# A Minibinder Against a Thermoplasmatales PadR Domain

The binder covered a largely helical surface where lysines and arginines bordered nonpolar side chains. That surface belonged to the target, a PadR N-terminal domain-containing transcription regulator from unclassified Thermoplasmatales. All structures and binding changes described here were predicted by computation, not observed.

Target sequence: MRNMEPGERKLNRGIIFFIILIMAKDGPIYGSQVANKIYEKTDGTWKPSPGSIYPALKHLEHRGFIQKYDEDGKVMYSLTKKGSVFTSKITERHSERMHMFRMMGRLWTEMMSPDEMTKFIISSTKNVTSYLNENLEKIKASMETPKEYEVFLMSCEIELEKALKLVRNERKELVEI

Starting 63-residue binder: MDEDIDDLSDEDFELYLDTTYDSLEIAARFLSFFGGGDLSPREEFRRAMRLARPLFNLFERER

Co-folded model of the target and the binder:
């Protein structure tokens, strides 16, 4: 078994905590059920061990977010009132996804080789066309007024024109002697 | 390490779980939007986890 980096361990523990709370929101749970849910959601790529799950359950119990009880010989856990309030805050937040998405773009380009960067840019350009073609009806339907949809389309046109001008100017410089 | 998580206040534990969720969701959405799209669910998960780790570290420092 390879050694995990400290940050990888911390992230993995966070995933386990999160899944326990989400499952407990829907009703009482038990340890193997959590491991099986993660296994299912990851299409069989990850099944946390009892050595990871049990300490996470004890930790959340210690914080007062879940409480254990015995049912038919099984140790069960249910969400407490404190745990319910806590879990709702996490699941109902409206994150600043666009800010994080921009940060992701920066990080992604730092991780790419030049060959990967070239393929990514070309693929992204093709995907914009496909994404628009597949989703314009849904986007139109999500708008409250036809004017909002027109503003959306105009905004797309402006940004696409900026990208086109950049590429054309660069090509012109290569062709000129 | 594990003991650092065990010592977090409830407020800092909330931030830790928010950071975990955001890292995974943003990584998954980015790969879905910009990725090639021909990958198996297993490979998609592996890539998402690989990408989520540096995001988690970055978000943790900023939060």
């Amino acid at each position: 078994m390879r050694n995990m980096e400290p940050g990888e361990r911390k992230l993995n523990r966070g995933i386990i905590f999160f899944i326990i709370l989400i499952m407990a929101k829907d009703g009482p749970i038990y340890g193997s059920q959590v491991a099986n849910k993660i296994y299912e959601k990851t299409d069989g790529t990850w099944k946390p061990s009892p050595g990871s799950i049990y300490p996470a359950l004890k930790h959340l119990e210690h914080r007062g977010f879940i409480q254990k009880y015995d049912e038919d010989g099984k140790v069960m856990y249910s969400l407490t009132k404190k745990g319910s309030v806590f879990t709702s805050k996490i699941t109902e937040r409206h994150s600043e996804r666009m800010h994080m998405f921009r940060m992701m773009g920066r990080l992604w380009t730092e991780m790419m080789s030049p060959d990967e960067m070239t393929k990514f840019i070309i693929s992204s350009t093709k995907n914009v066309t496909s994404y628009l073609n597949e989703n314009l009806e849904k986007i139109k339907a999500s708008m409250e007024t036809p004017k909002e949809y027109e503003v959306f389309l105009m905004s797309c046109e402006i940004e696409l024109e900026k990208a086109l001008k950049l590429v054309r100017n660069e090509r012109k410089e290569l062709v000129e002697i | 390490m594990d003991e650092d998580i065990d010592d977090l206040s409830d407020e800092d534990f909330e931030l830790y779980l928010d950071t975990t969720y955001d890292s995974l969701e943003i990584a998954a959405r980015f790969l879905s939007f910009f990725g090639g799209g021909d990958l198996s669910p297993r490979e998609e998960f592996r890539r998402a986890m690989r990408l989520a780790r540096p995001l988690f570290n970055l978000f943790e420092r900023e939060r």

Each variant was built on, and compared with, the best design so far, called the reference. Substitutions always refer to the binder.

## The second helix and its flanking contacts

The first variant was Asp18Leu/Tyr21Leu. Asp18 had formed a salt bridge with target Arg93, and Tyr21 had rested on target Phe18. With these substitutions installed, the design was predicted to be a superior binder and became the reference. The pose shifted: Leu18 lay against target Arg93, His94 and Arg97, and Leu21 against target Phe18 and His94. Binder Glu14 now paired with Arg93, so nonpolar packing was probably gained without leaving that charge unpartnered.

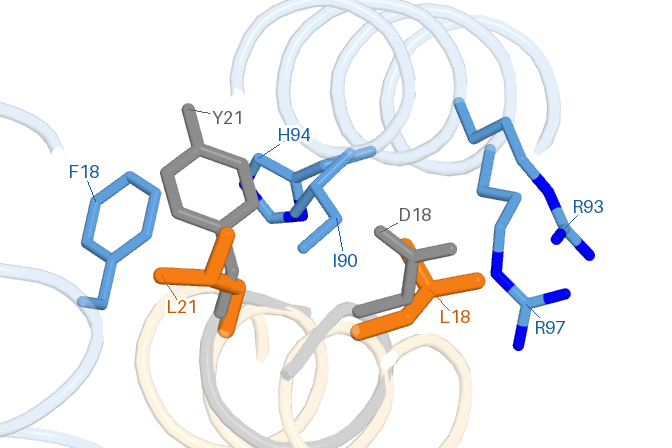
Asp18Leu/Tyr21Leu beside target Phe18, Arg93, His94 and Arg97, with old side chains gray, new ones orange and target residues blue. In every panel, a dashed line is a polar contact in that particular model; the discussion ignores those that don't recur across predictions.

In Asp6Ser/Asp10Trp/Arg42His, the replaced aspartates had paired with target Arg13 (Asp6) and target Arg63 and Lys82 (Asp10), while Arg42 had grazed target Thr45. Predicted affinity was far lower. No reliable pose emerged, plausibly because two acids facing a basic surface were removed together.

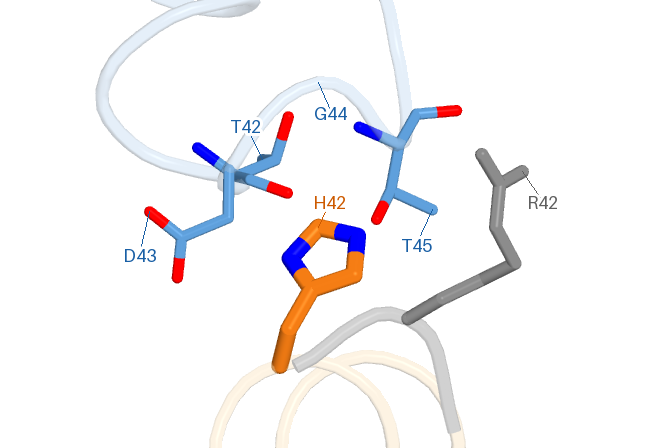
Arg42His near target Asp43 and Thr45, with the variant superimposed on the earlier pose.

Phe13Val/Ile26Leu altered two nonpolar contacts. Phe13 had nestled among target Phe17, His59, Leu60, Arg63, Phe65 and Phe86, and Ile26 had touched target Met98 and Phe101. The pair seemed to hurt modelled binding. Val13 reached only target Phe86, and Leu26 met target Met104. Valine was probably too small for the pocket.

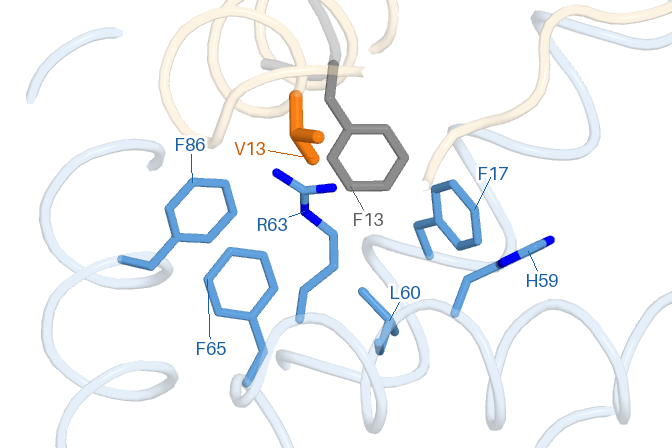
Phe13Val among target Phe17, His59, Leu60, Arg63, Phe65 and Phe86.

Leu17Ile/Ile26Leu combined the same substitution at 26 with one at Leu17, which had contacted target Gly14, Phe17, Phe86 and Ile90. Relative to the reference, it was predicted to bind about equally and was not retained. Ile17 exchanged target Gly14 for Phe18, and Leu26 kept target Phe101. This tolerance pointed to Val13 as the preceding variant's likelier problem.

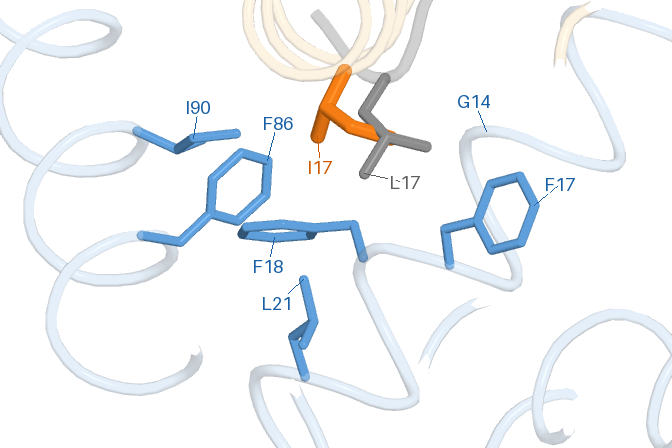
Leu17Ile beside target Gly14, Phe17, Phe18, Phe86 and Ile90.

Tyr16His/Thr20Ile/Phe45Val followed. Tyr16 had hydrogen-bonded to the backbone of target Lys10 and Gly14, Thr20 had touched target Leu11, Gly14 and Ile15, and Phe45 had covered target Thr42, Thr45 and Trp46. The computed outcome was a loss of binding, with no dependable placement of the binder. Shrinking two aromatic residues may have cost packing, although crowding by Ile20 was also possible.

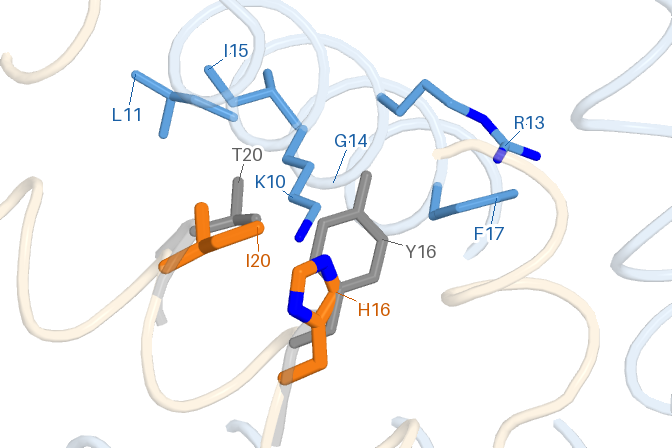
Tyr16His and Thr20Ile near target Lys10, Leu11, Gly14 and Ile15.

## The loops and the arginine-rich face

In Leu8Tyr/Thr19Asn/Pro41Lys, the outgoing Leu8 had made a backbone hydrogen bond to target Arg63, Thr19 had lacked a steady partner, and Pro41 had touched target Asp43. So substituted, the design proved a superior binder in the prediction and became the reference. Tyr8 kept the backbone bond and added packing and a hydrogen bond with target Lys10. Asn19 brushed target Arg97, and Lys41 stayed against Asp43. The tyrosine offered the clearest explanation, but was not tested alone.

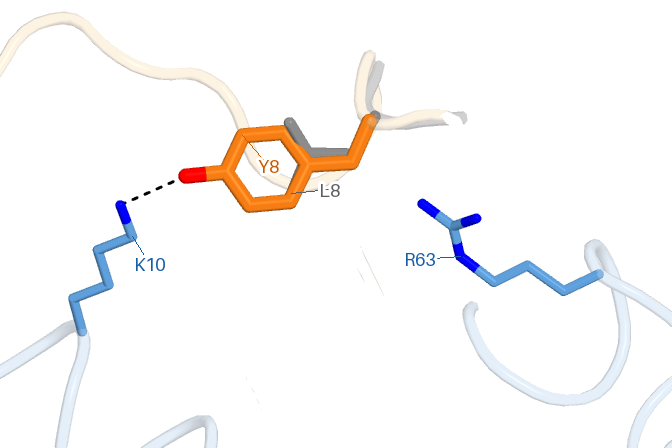
Leu8Tyr beside target Lys10 and Arg63.

Tyr8Trp/Glu14Gln/Arg29Ser replaced that tyrosine, the glutamate bridging target Lys89 and Arg93, and an arginine close to target Arg102. Modelled affinity was much lower. In a shifted pose, Trp8 still touched target Lys10 but without the hydrogen bond, Gln14 lay on target Phe65 and Phe86, and Ser29 met target Phe101. The lost polar contacts may have outweighed any relief of repulsion between arginines.

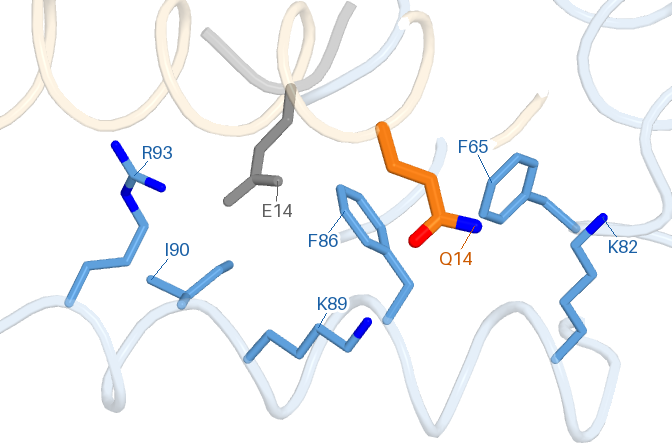
Glu14Gln near target Phe65, Phe86, Lys89 and Arg93.

Before Asp22Asn/Glu25Arg/Arg42Leu, Asp22 had bonded to target His94 and Arg97, Glu25 had leaned on target His94 and Met98, and Arg42 had hydrogen-bonded to the backbone of target Gly44. The combination appeared to hurt predicted binding severely and gave no trustworthy complex. Placing a positive charge near target Arg97 while removing two acids was a plausible cause.

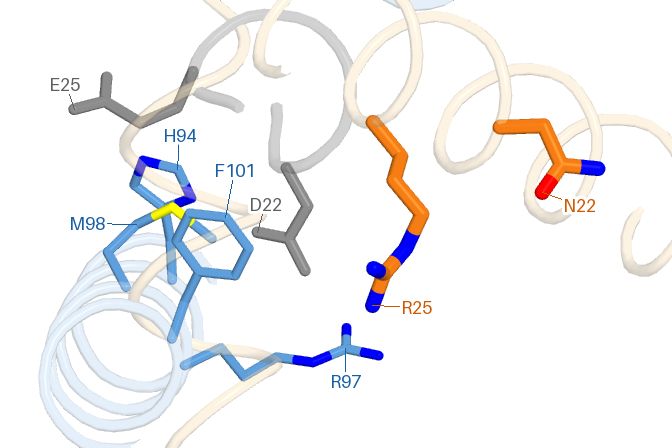
Asp22Asn/Glu25Arg near target His94, Arg97 and Met98, with the variant overlaid on the earlier pose.

## The third helix and its neighbours

Lys41Ser/Ala52Phe changed a lysine resting on target Asp43 and an alanine just reaching target Leu11. Against the reference, it was expected to bind far worse. Neither new residue held a steady contact, and binder Met49 lost target Ile15. These small changes did not explain so large a decline.

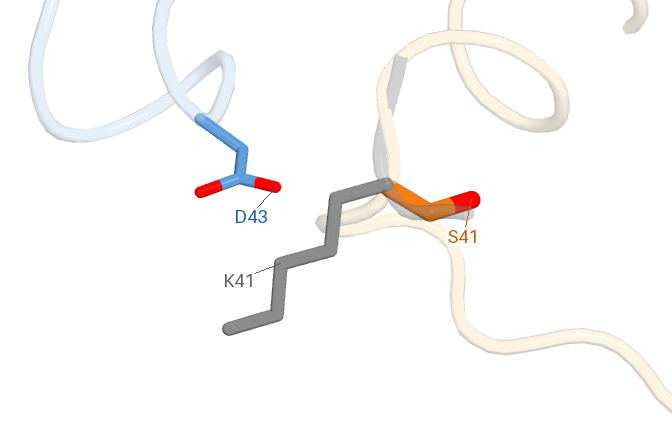
Lys41Ser near target Asp43, with the old binder superimposed on the new pose.

Asp22Thr/Ile26Leu/Arg53Leu removed the salt bridges from Asp22 to target Arg97 and from Arg53 to target Glu8, and again changed the isoleucine on target Met98 and Phe101. The result was a predicted gain in binding, making this the reference. Thr22 hydrogen-bonded to target Arg97 and touched Met98 and Phe101, while Leu26 kept the isoleucine's partners. Leu53 spread across target Glu5, Gly7, Glu8 and Leu11, and binder Asn19 and Asn57 gained hydrogen bonds. Broader packing with new hydrogen bonds apparently more than replaced the charge pairs.

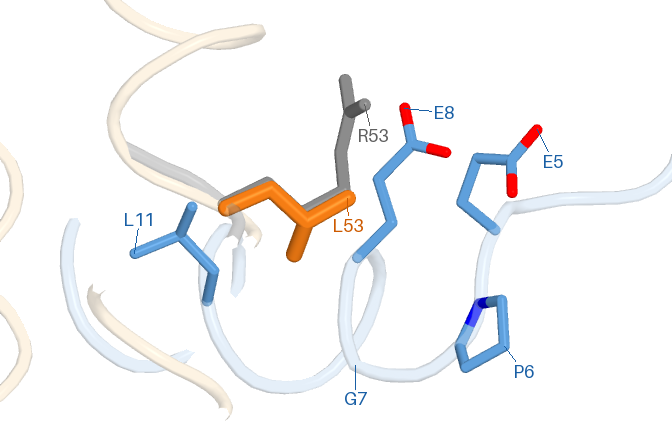
Arg53Leu beside target Glu5, Gly7, Glu8 and Leu11, with the old binder overlaid on the new pose.

## The aromatic patch and its charged rim

In Asp6Glu/Leu17Gln/Leu39Pro, Asp6 had bonded to target Arg13 and His59, Leu17 had occupied the patch around target Phe17, Phe86 and Ile90, and Leu39 had skimmed target Lys41 and Thr42. With these installed, the design was modelled as a far inferior binder, without a credible pose. A polar amide probably suited the patch poorly, though proline could also have distorted the binder's loop.

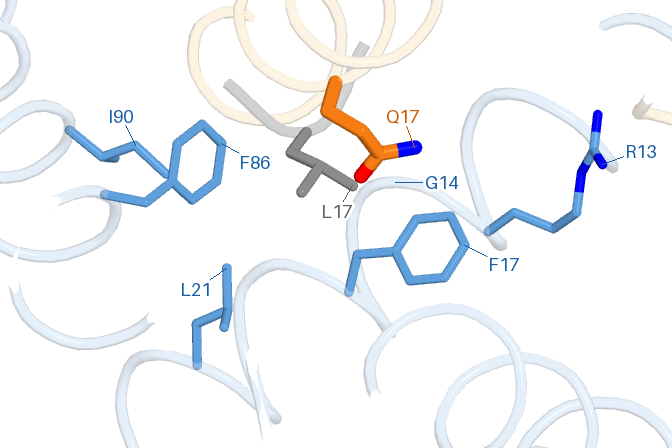
Leu17Gln among target Gly14, Phe17, Phe86 and Ile90.

Glu14Tyr/Leu18Trp/Leu24Val replaced the glutamate paired with target Lys89 and Arg93, the leucine along target Arg93, His94 and Arg97, and a leucine grazing target Ile15. Computed affinity was essentially unchanged, and the reference stood. Tyr14 packed against target Phe86, Lys89 and Ile90 and hydrogen-bonded to Arg93. Trp18 lay on both arginines, and Val24 on Ile15. Aromatic packing may have offset the lost salt bridges.

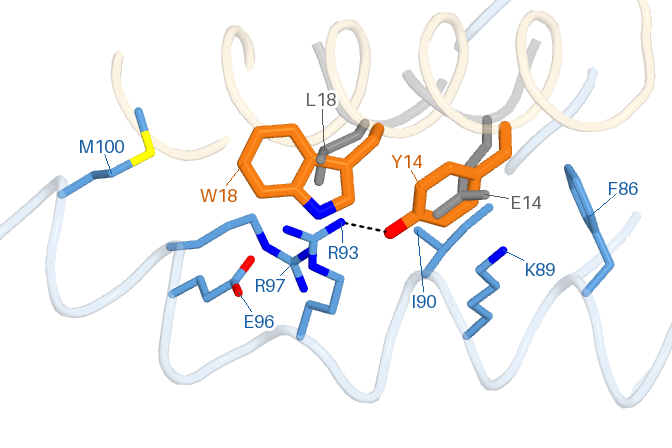
Glu14Tyr/Leu18Trp near target Phe86, Lys89, Ile90, Arg93 and Arg97.

Ile5Pro/Asp10Glu/Phe33Asn involved widely separated sites. Ile5 had touched target Lys10 and Arg13, Asp10 had bridged target Arg63 and Lys82, and Phe33 had met target Phe120. The set seemed very harmful to predicted binding. Pro5 lost Lys10, Glu10 kept only the Lys82 salt bridge, and Asn33 remained against Phe120. Binder Tyr8 also lost its packing on Lys10, suggesting that proline had disturbed the first helix and adjoining loop.

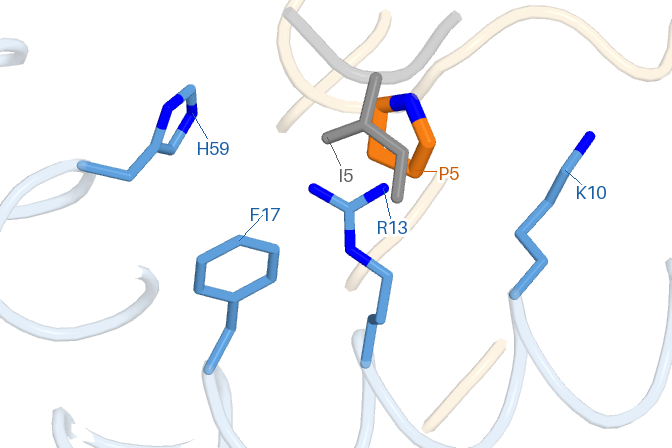
Ile5Pro near target Lys10 and Arg13.

Leu21Tyr/Ala52Gln restored the original tyrosine where leucine had contacted target Phe18 and His94, and enlarged the alanine beside target Leu11. Relative to the reference, it was predicted to bind much worse. Tyr21 met target Phe18, Ile90 and Thr91, Gln52 touched Leu11, and the pose shifted, taking binder Phe13 off target Phe86. Extra bulk at either site could have displaced the binder.

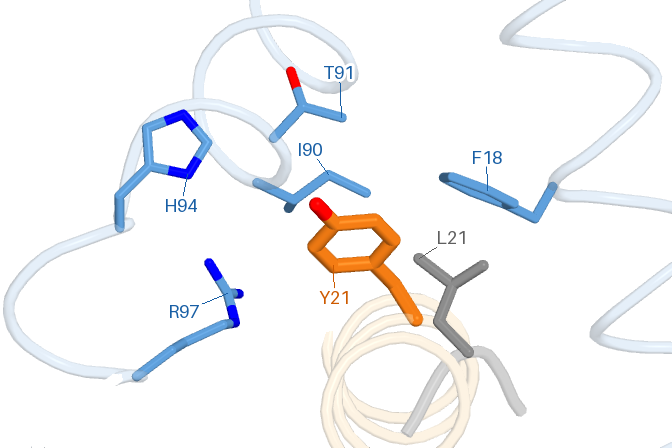
Leu21Tyr among target Phe18, Ile90, Thr91 and His94.

Phe13Met/Glu14Gln/Glu60Ser replaced the pocket-filling phenylalanine, the glutamate bridging target Lys89 and Arg93, and another paired with target Lys10. The modelled outcome was weaker binding. Met13 retained only target Phe17, Arg63 and Phe86, Gln14 hydrogen-bonded to Arg93, and Ser60 had no steady partner. Both poorer filling and lost charge pairing probably contributed.

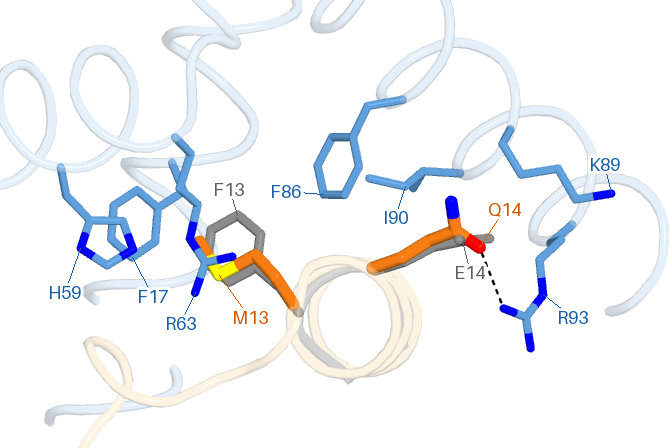
Phe13Met/Glu14Gln near target Phe17, Arg63, Phe86, Lys89 and Arg93.

Glu14Arg/Leu17Ala/Asn19Glu changed the same Glu14, the leucine on target Phe17, Phe86 and Ile90, and the asparagine bonded to target Arg97. The resulting design was predicted to be a greatly inferior binder and found no convincing pose. Arg14 would have faced like charges, and Ala17 probably left the patch underfilled.

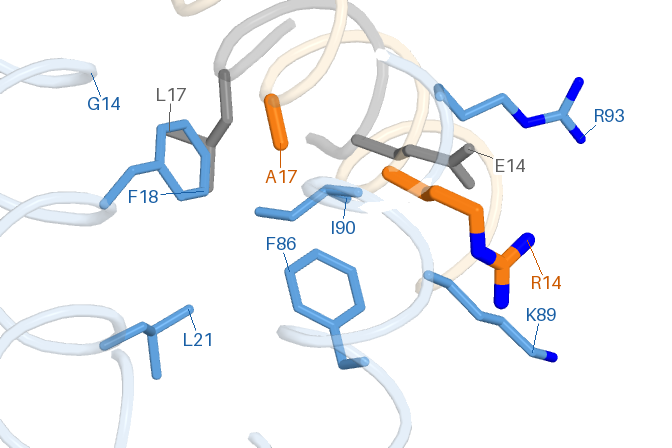
Glu14Arg/Leu17Ala near target Phe86, Lys89, Ile90 and Arg93.

## What the target surface favored

The best design carried Leu8Tyr/Asp18Leu/Thr19Asn/Tyr21Leu/Asp22Thr/Ile26Leu/Pro41Lys/Arg53Leu. It had a confidently modelled interface and was predicted to bind far better than the start.

Final sequence: MDEDIDDYSDEDFELYLLNTLTSLELAARFLSFFGGGDLSKREEFRRAMRLALPLFNLFERER

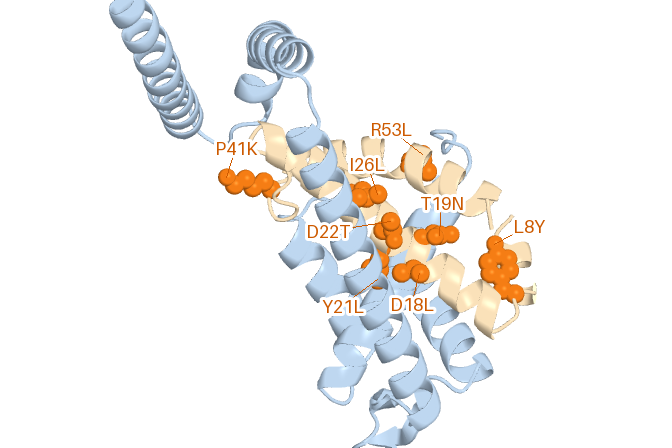
The final complex, with the target pale blue, the binder pale orange and side chains that differ from the start as orange spheres.

Because substitutions came in groups, preferences at single positions remained inferences. The predictions favored a nonpolar centre on the binder's second helix: phenylalanine at 13 and leucine or isoleucine at 17 against target Phe17 and Phe86, with leucines at 18 and 21 near target His94. Tyrosines at binder positions 8 and 16 supplied packing and hydrogen bonds at target Lys10, while Phe45 covered target Trp46. Binder Thr22 and Leu53 suggested that broader packing could replace a salt bridge.

Along the target's basic rim, the predictions favored acids at binder positions 6, 10 and 60, and glutamate or possibly tyrosine at 14. They argued against smaller or polar residues at 13 and 17, positive charge at 14 or 25, proline at 5, and added bulk at 21 or 52.